# Changing a nanobody's interface with a molybdate-binding protein

How can a binder cover exposed hydrophobic side chains while also accommodating the charges and polar backbone around them? That is the problem at this site, a patch of helices, strands and loops on the substrate-binding protein of a Pseudomonadota molybdate ABC transporter.

Target: MLKTLTCFVLLISLGAAHAGSATVAAAATLRYALDEISLQFTKATGHSLKVAYGSSGNFYSQIKQGAPFDVFLSADMVFPQKLVDEKLAALPVLPYSEGRLVLLLPRKTRLKPDGSLADLAAALKDGRLSKLAIANPTVAPYGMRAQEALMHADLWAKVKPRLVMGENIGQATQFVASGAAQAGLVALSLALAPELAVRTQYALVPREWHQPLVQGMVLIRPDNPAAKAFADFMNTAPARAVLKKYGYDEVLGR

Starting nanobody: QVQLVESGGGLVQAGGSLRLSCAASGRGFSDYVMGWFRQAPGKERDIVAAISGSGGNKYYADSVKGRFTISRDNAKNTVYLQMNSLKPEDTAVYYCNAALIGPRSKSTDESWGQGTQVTVSS

All structures and outcomes here are computed predictions, untested by experiment. Numbering runs sequentially along each chain, without an antibody scheme. Each mutant is compared with the parent, the best design so far.

1. The binder is modified by G to A at position 56 and S to H at position 105, and its predicted affinity falls. In the parent, G56 in CDR2 only grazes target E36, while S105 in CDR3 hydrogen-bonds to target L204, backbone to backbone. The mutant cannot be placed reliably, so its contacts offer no explanation.

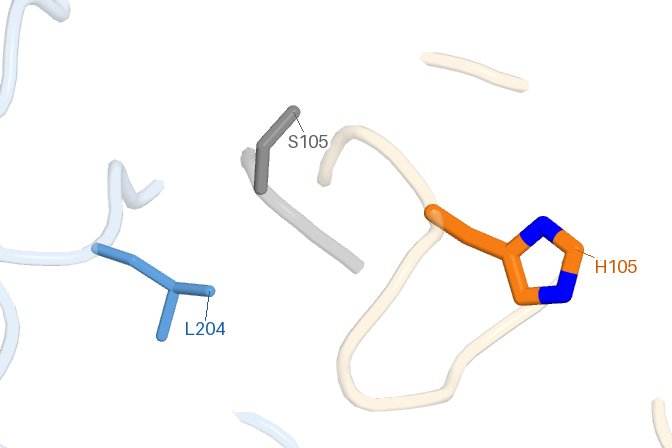
S to H at position 105, laid onto the parent's pose near target L204, with the old side chain gray, the new one orange and target residues blue. Throughout, dashed lines are the polar contacts of just the one model drawn; the text goes by what most predictions agree on, which may be fewer bonds.

2. With V to E at position 33 and S to Y at position 107, predicted binding is impaired. Binder V33 in CDR1 rests against target P194 and A197, and binder S107 in CDR3 hydrogen-bonds to the backbone of target Y202. Either added charge or added bulk could be responsible, but the mutant's position is too uncertain to tell.

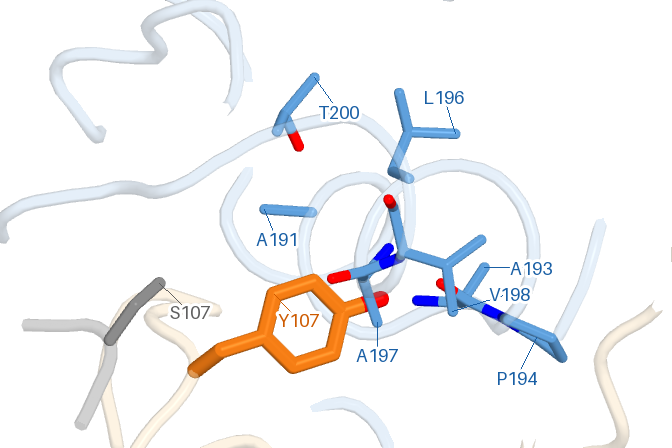
S to Y at position 107, laid onto the parent's pose near target P194, A197, V198 and T200.

3. G to I at position 56 is predicted to be a strongly affinity-enhancing change. Where glycine hardly reaches target E36, isoleucine lies against both E36 and L39, probably burying nonpolar surface on that helix. Elsewhere, binder I47 shifts from target V198 to R199 and binder A99 gains target A197, while binder A50 and S52 lose some packing. This mutant becomes the parent.

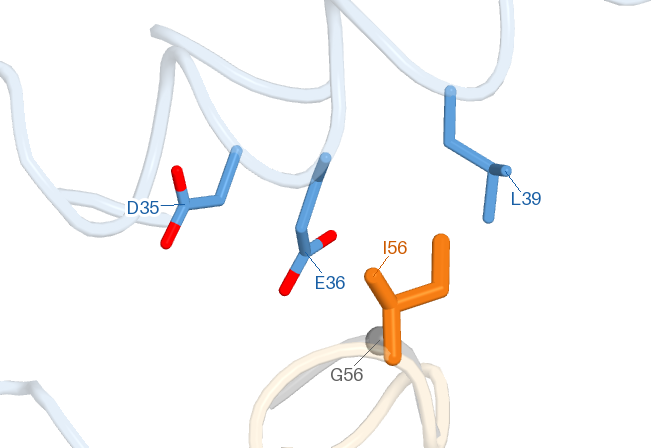
G to I at position 56, with target D35, E36 and L39.

4. For A to V at position 99 and K to N at position 106, the computed outcome is strongly positive for binding. In CDR3, valine meets target A197 and V198 as alanine does, perhaps filling the space more fully. Binder position 106 stays peripheral, and binder A50 regains target V198. Neither change can be credited alone, and both are carried forward.

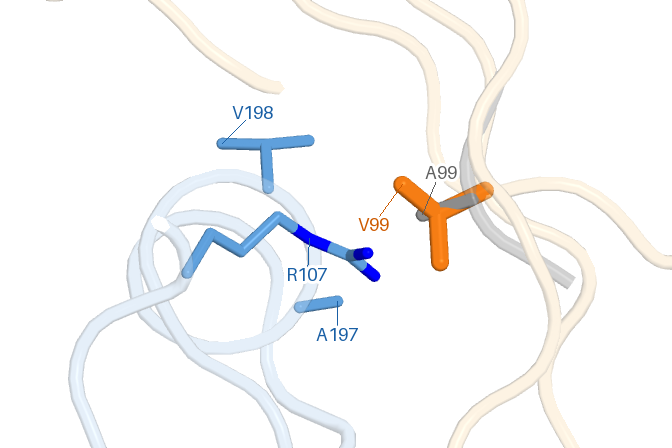
A to V at position 99, with target R107, A197 and V198.

5. The binder takes Y to D at position 59 and V to K at position 99, and its expected affinity falls. In CDR2, Y59 leans on target E195; aspartate forms a salt bridge with target R199 but puts a like charge beside E195. Lysine hydrogen-bonds to the target backbone at A197 and T200, yet leaves V198 and approaches the target's positive R107. Repulsion may outweigh the new bonds, and the parent stays.

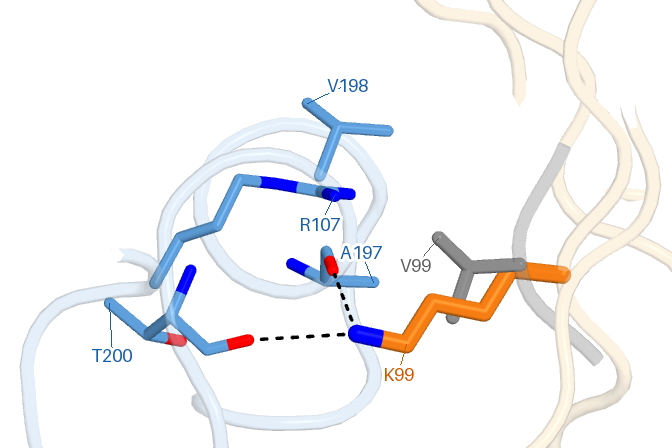
V to K at position 99, with target R107, A197, V198 and T200.

6. With S to I at position 54 and R to A at position 104, modelled binding is greatly impaired. Binder S54 in CDR2 hydrogen-bonds to target E36, which an isoleucine side chain cannot do. Alanine gives up arginine's faint contact with target Y202 and L204. The lost hydrogen bond is a plausible cause, though the changes are not separated.

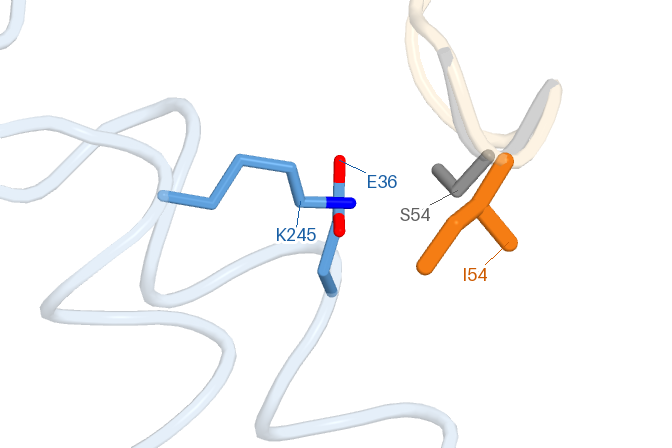
S to I at position 54, with target E36 and K245.

7. S to D at position 52 is predicted to be a strongly affinity-reducing change. This CDR2 serine sits loosely beside target E36, P194 and Y246. Aspartate contacts P194 and hydrogen-bonds to Y246, but brings negative charge close to E36, and binder N57 loses its bond to that glutamate. The charge conflict appears to cost more than the added contacts return.

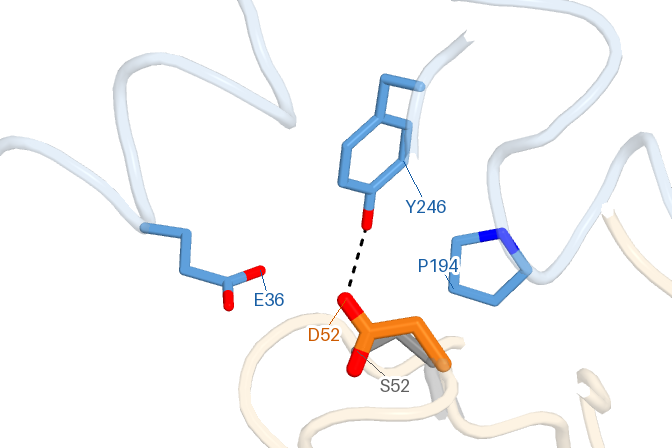
S to D at position 52, with target E36, P194 and Y246.

8. For I to T at position 101 and N to S at position 106, the computed outcome is positive for binding. In CDR3, threonine largely releases isoleucine's contact with target L192, while serine settles against target A203, which asparagine only brushes. The backbone of binder T108 gains a hydrogen bond to target R107, although binder A50, V99 and G102 lose contacts. Smaller side chains may let the loop seat better. Both changes enter the parent.

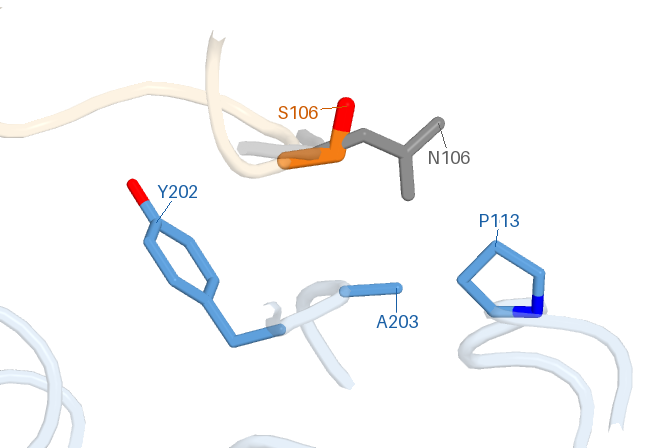
N to S at position 106, with target P113, Y202 and A203.

9. The binder is modified by R to I at position 104 and S to G at position 105, and its predicted affinity falls. The backbone hydrogen bonds from these positions to target Y202 and L204 disappear, as do those from binder S107 and T108. Side chains can influence backbone bonding through loop shape, and glycine's flexibility may contribute here.

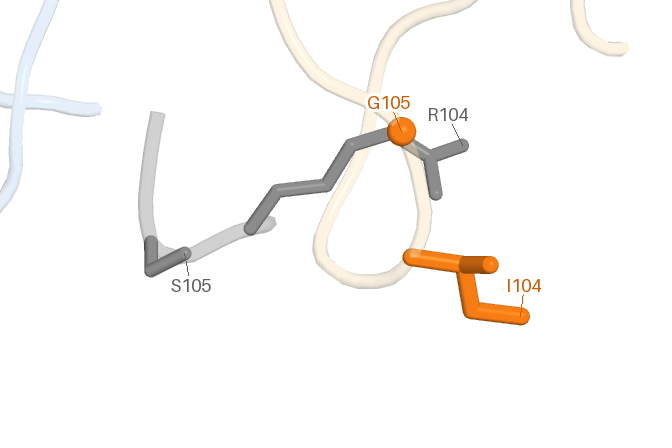
R to I at position 104 and S to G at position 105, with the parent laid onto the mutant's pose and no target residue near enough to draw.

10. With N to Y at position 57, expected binding is severely impaired. Both residues contact target Y32 and P194 from CDR2 and bond to the Y32 backbone. However, asparagine also hydrogen-bonds to target E36 and Y246, whereas tyrosine merely rests against Y246. Contacts shift elsewhere too, but the compact amide seems better suited to this polar cluster.

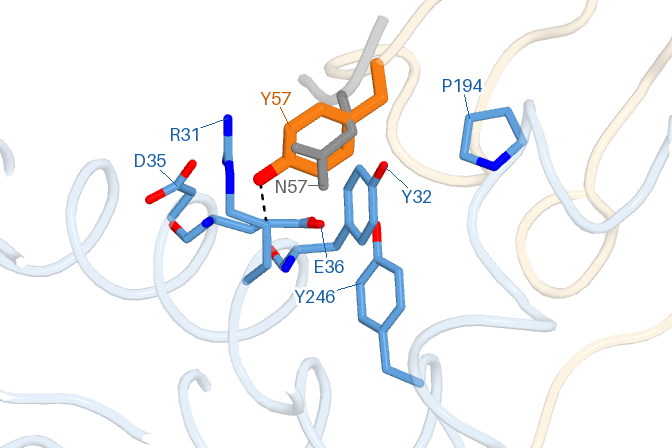
N to Y at position 57, with target Y32, E36, P194 and Y246.

11. Together, A to V at position 50 and N to L at position 97 are predicted to be roughly affinity-neutral. Binder V50 in CDR2 keeps target P194 and adds V198, which binder L97 in CDR3 touches as asparagine does. Binder V99 meanwhile loses that same valine, suggesting that packing is simply redistributed. Neither change is kept.

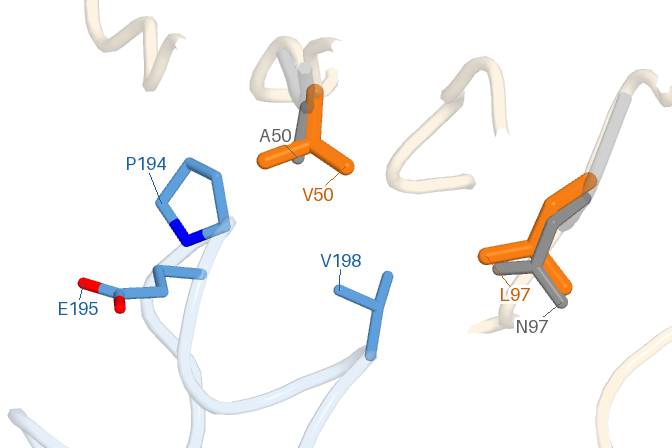
A to V at position 50 and N to L at position 97, with target P194, E195 and V198.

12. For S to E at position 54 and T to R at position 108, the computed outcome is strongly negative for binding. Each trades a hydrogen bond for a nearby like charge, glutamate at target E36 and arginine at target R107. Arginine does bond to the target backbone at A197, V198 and T200, but binder S107 loses much of its hold on target Q201 and Y202. Repulsion at either site could contribute.

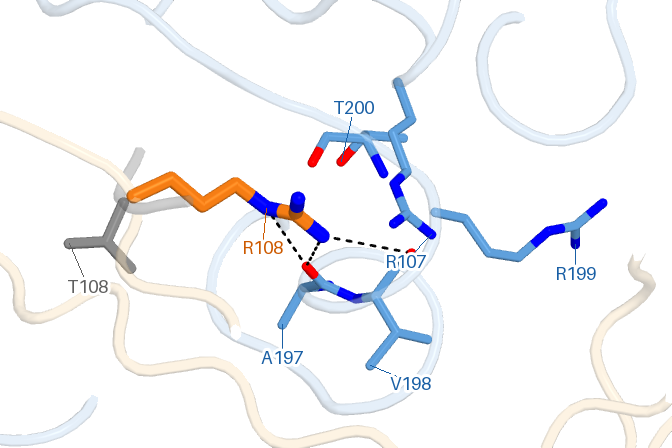
T to R at position 108, with target R107, A197, V198 and T200.

13. The binder takes V to A at position 33, and its modelled affinity holds about steady. Alanine only skims target P194 and A197, which valine covers. Binder V99 picks up A197 and binder P103 reaches target K245, possibly compensating. The parent keeps valine.

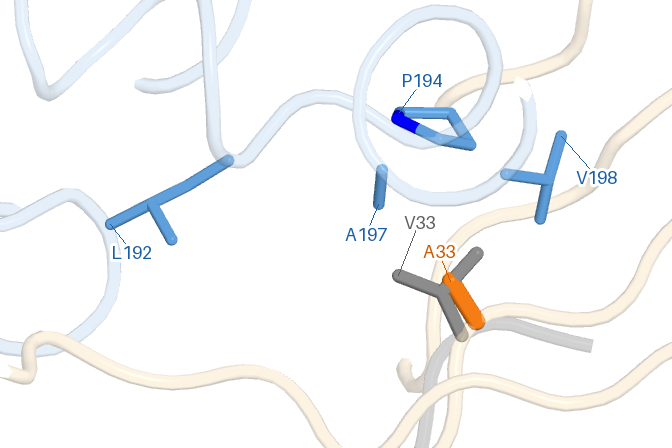
V to A at position 33, with target L192, P194, A197 and V198.

14. With I to L at position 51 and S to T at position 107, predicted binding is impaired. Binder position 51 scarcely meets target P194 either way. Threonine, however, loses serine's packing and hydrogen bonds along target Q201 and Y202, and binder R104 and S105 lose their backbone bonds, despite new bonds from binder S52 and G102. Its extra methyl group may unseat the loop.

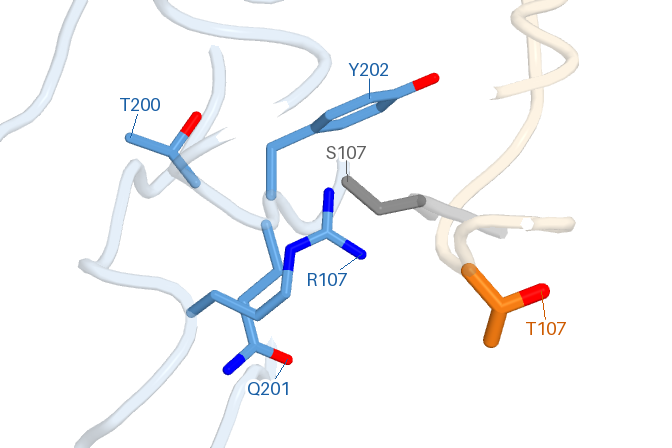
S to T at position 107, with target R107, T200, Q201 and Y202.

The best design overall is mutant 8, predicted to bind far better than the start. It carries G to I at position 56, A to V at position 99, I to T at position 101 and K to S at position 106.

Final nanobody: QVQLVESGGGLVQAGGSLRLSCAASGRGFSDYVMGWFRQAPGKERDIVAAISGSGINKYYADSVKGRFTISRDNAKNTVYLQMNSLKPEDTAVYYCNAVLTGPRSSSTDESWGQGTQVTVSS

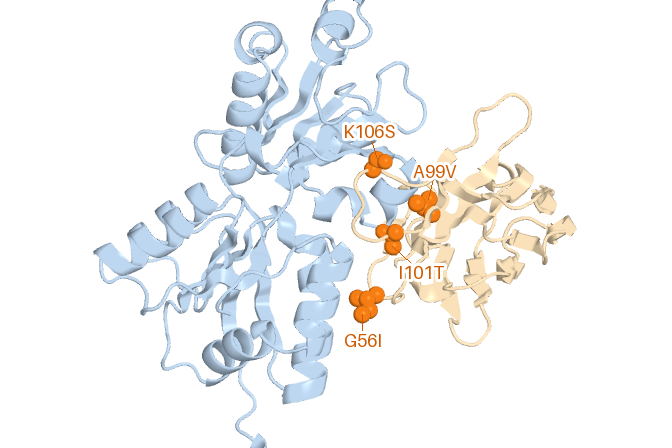
The final complex, with the target pale blue, the binder pale orange and side chains that differ from the start as orange spheres.

Around target E36, the predictions favor small, neutral polar side chains in CDR2: serine at binder positions 52 and 54 and asparagine at 57. Beside them, they favor a hydrophobic isoleucine at 56 that reaches target L39.

Over target P194, A197 and V198, they favor modest nonpolar residues at binder positions 33, 50 and 99, supported by framework F37, with some latitude in size at 33 and 50. Along the target strand from Q201 to L204, they favor a CDR3 that bonds through its backbone, with R104 followed by serines at 105 to 107.

The predictions argue against acidic residues near target E36 or E195, basic residues near target R107, and added bulk at binder positions 57 and 107, although several of these lessons rest on paired changes.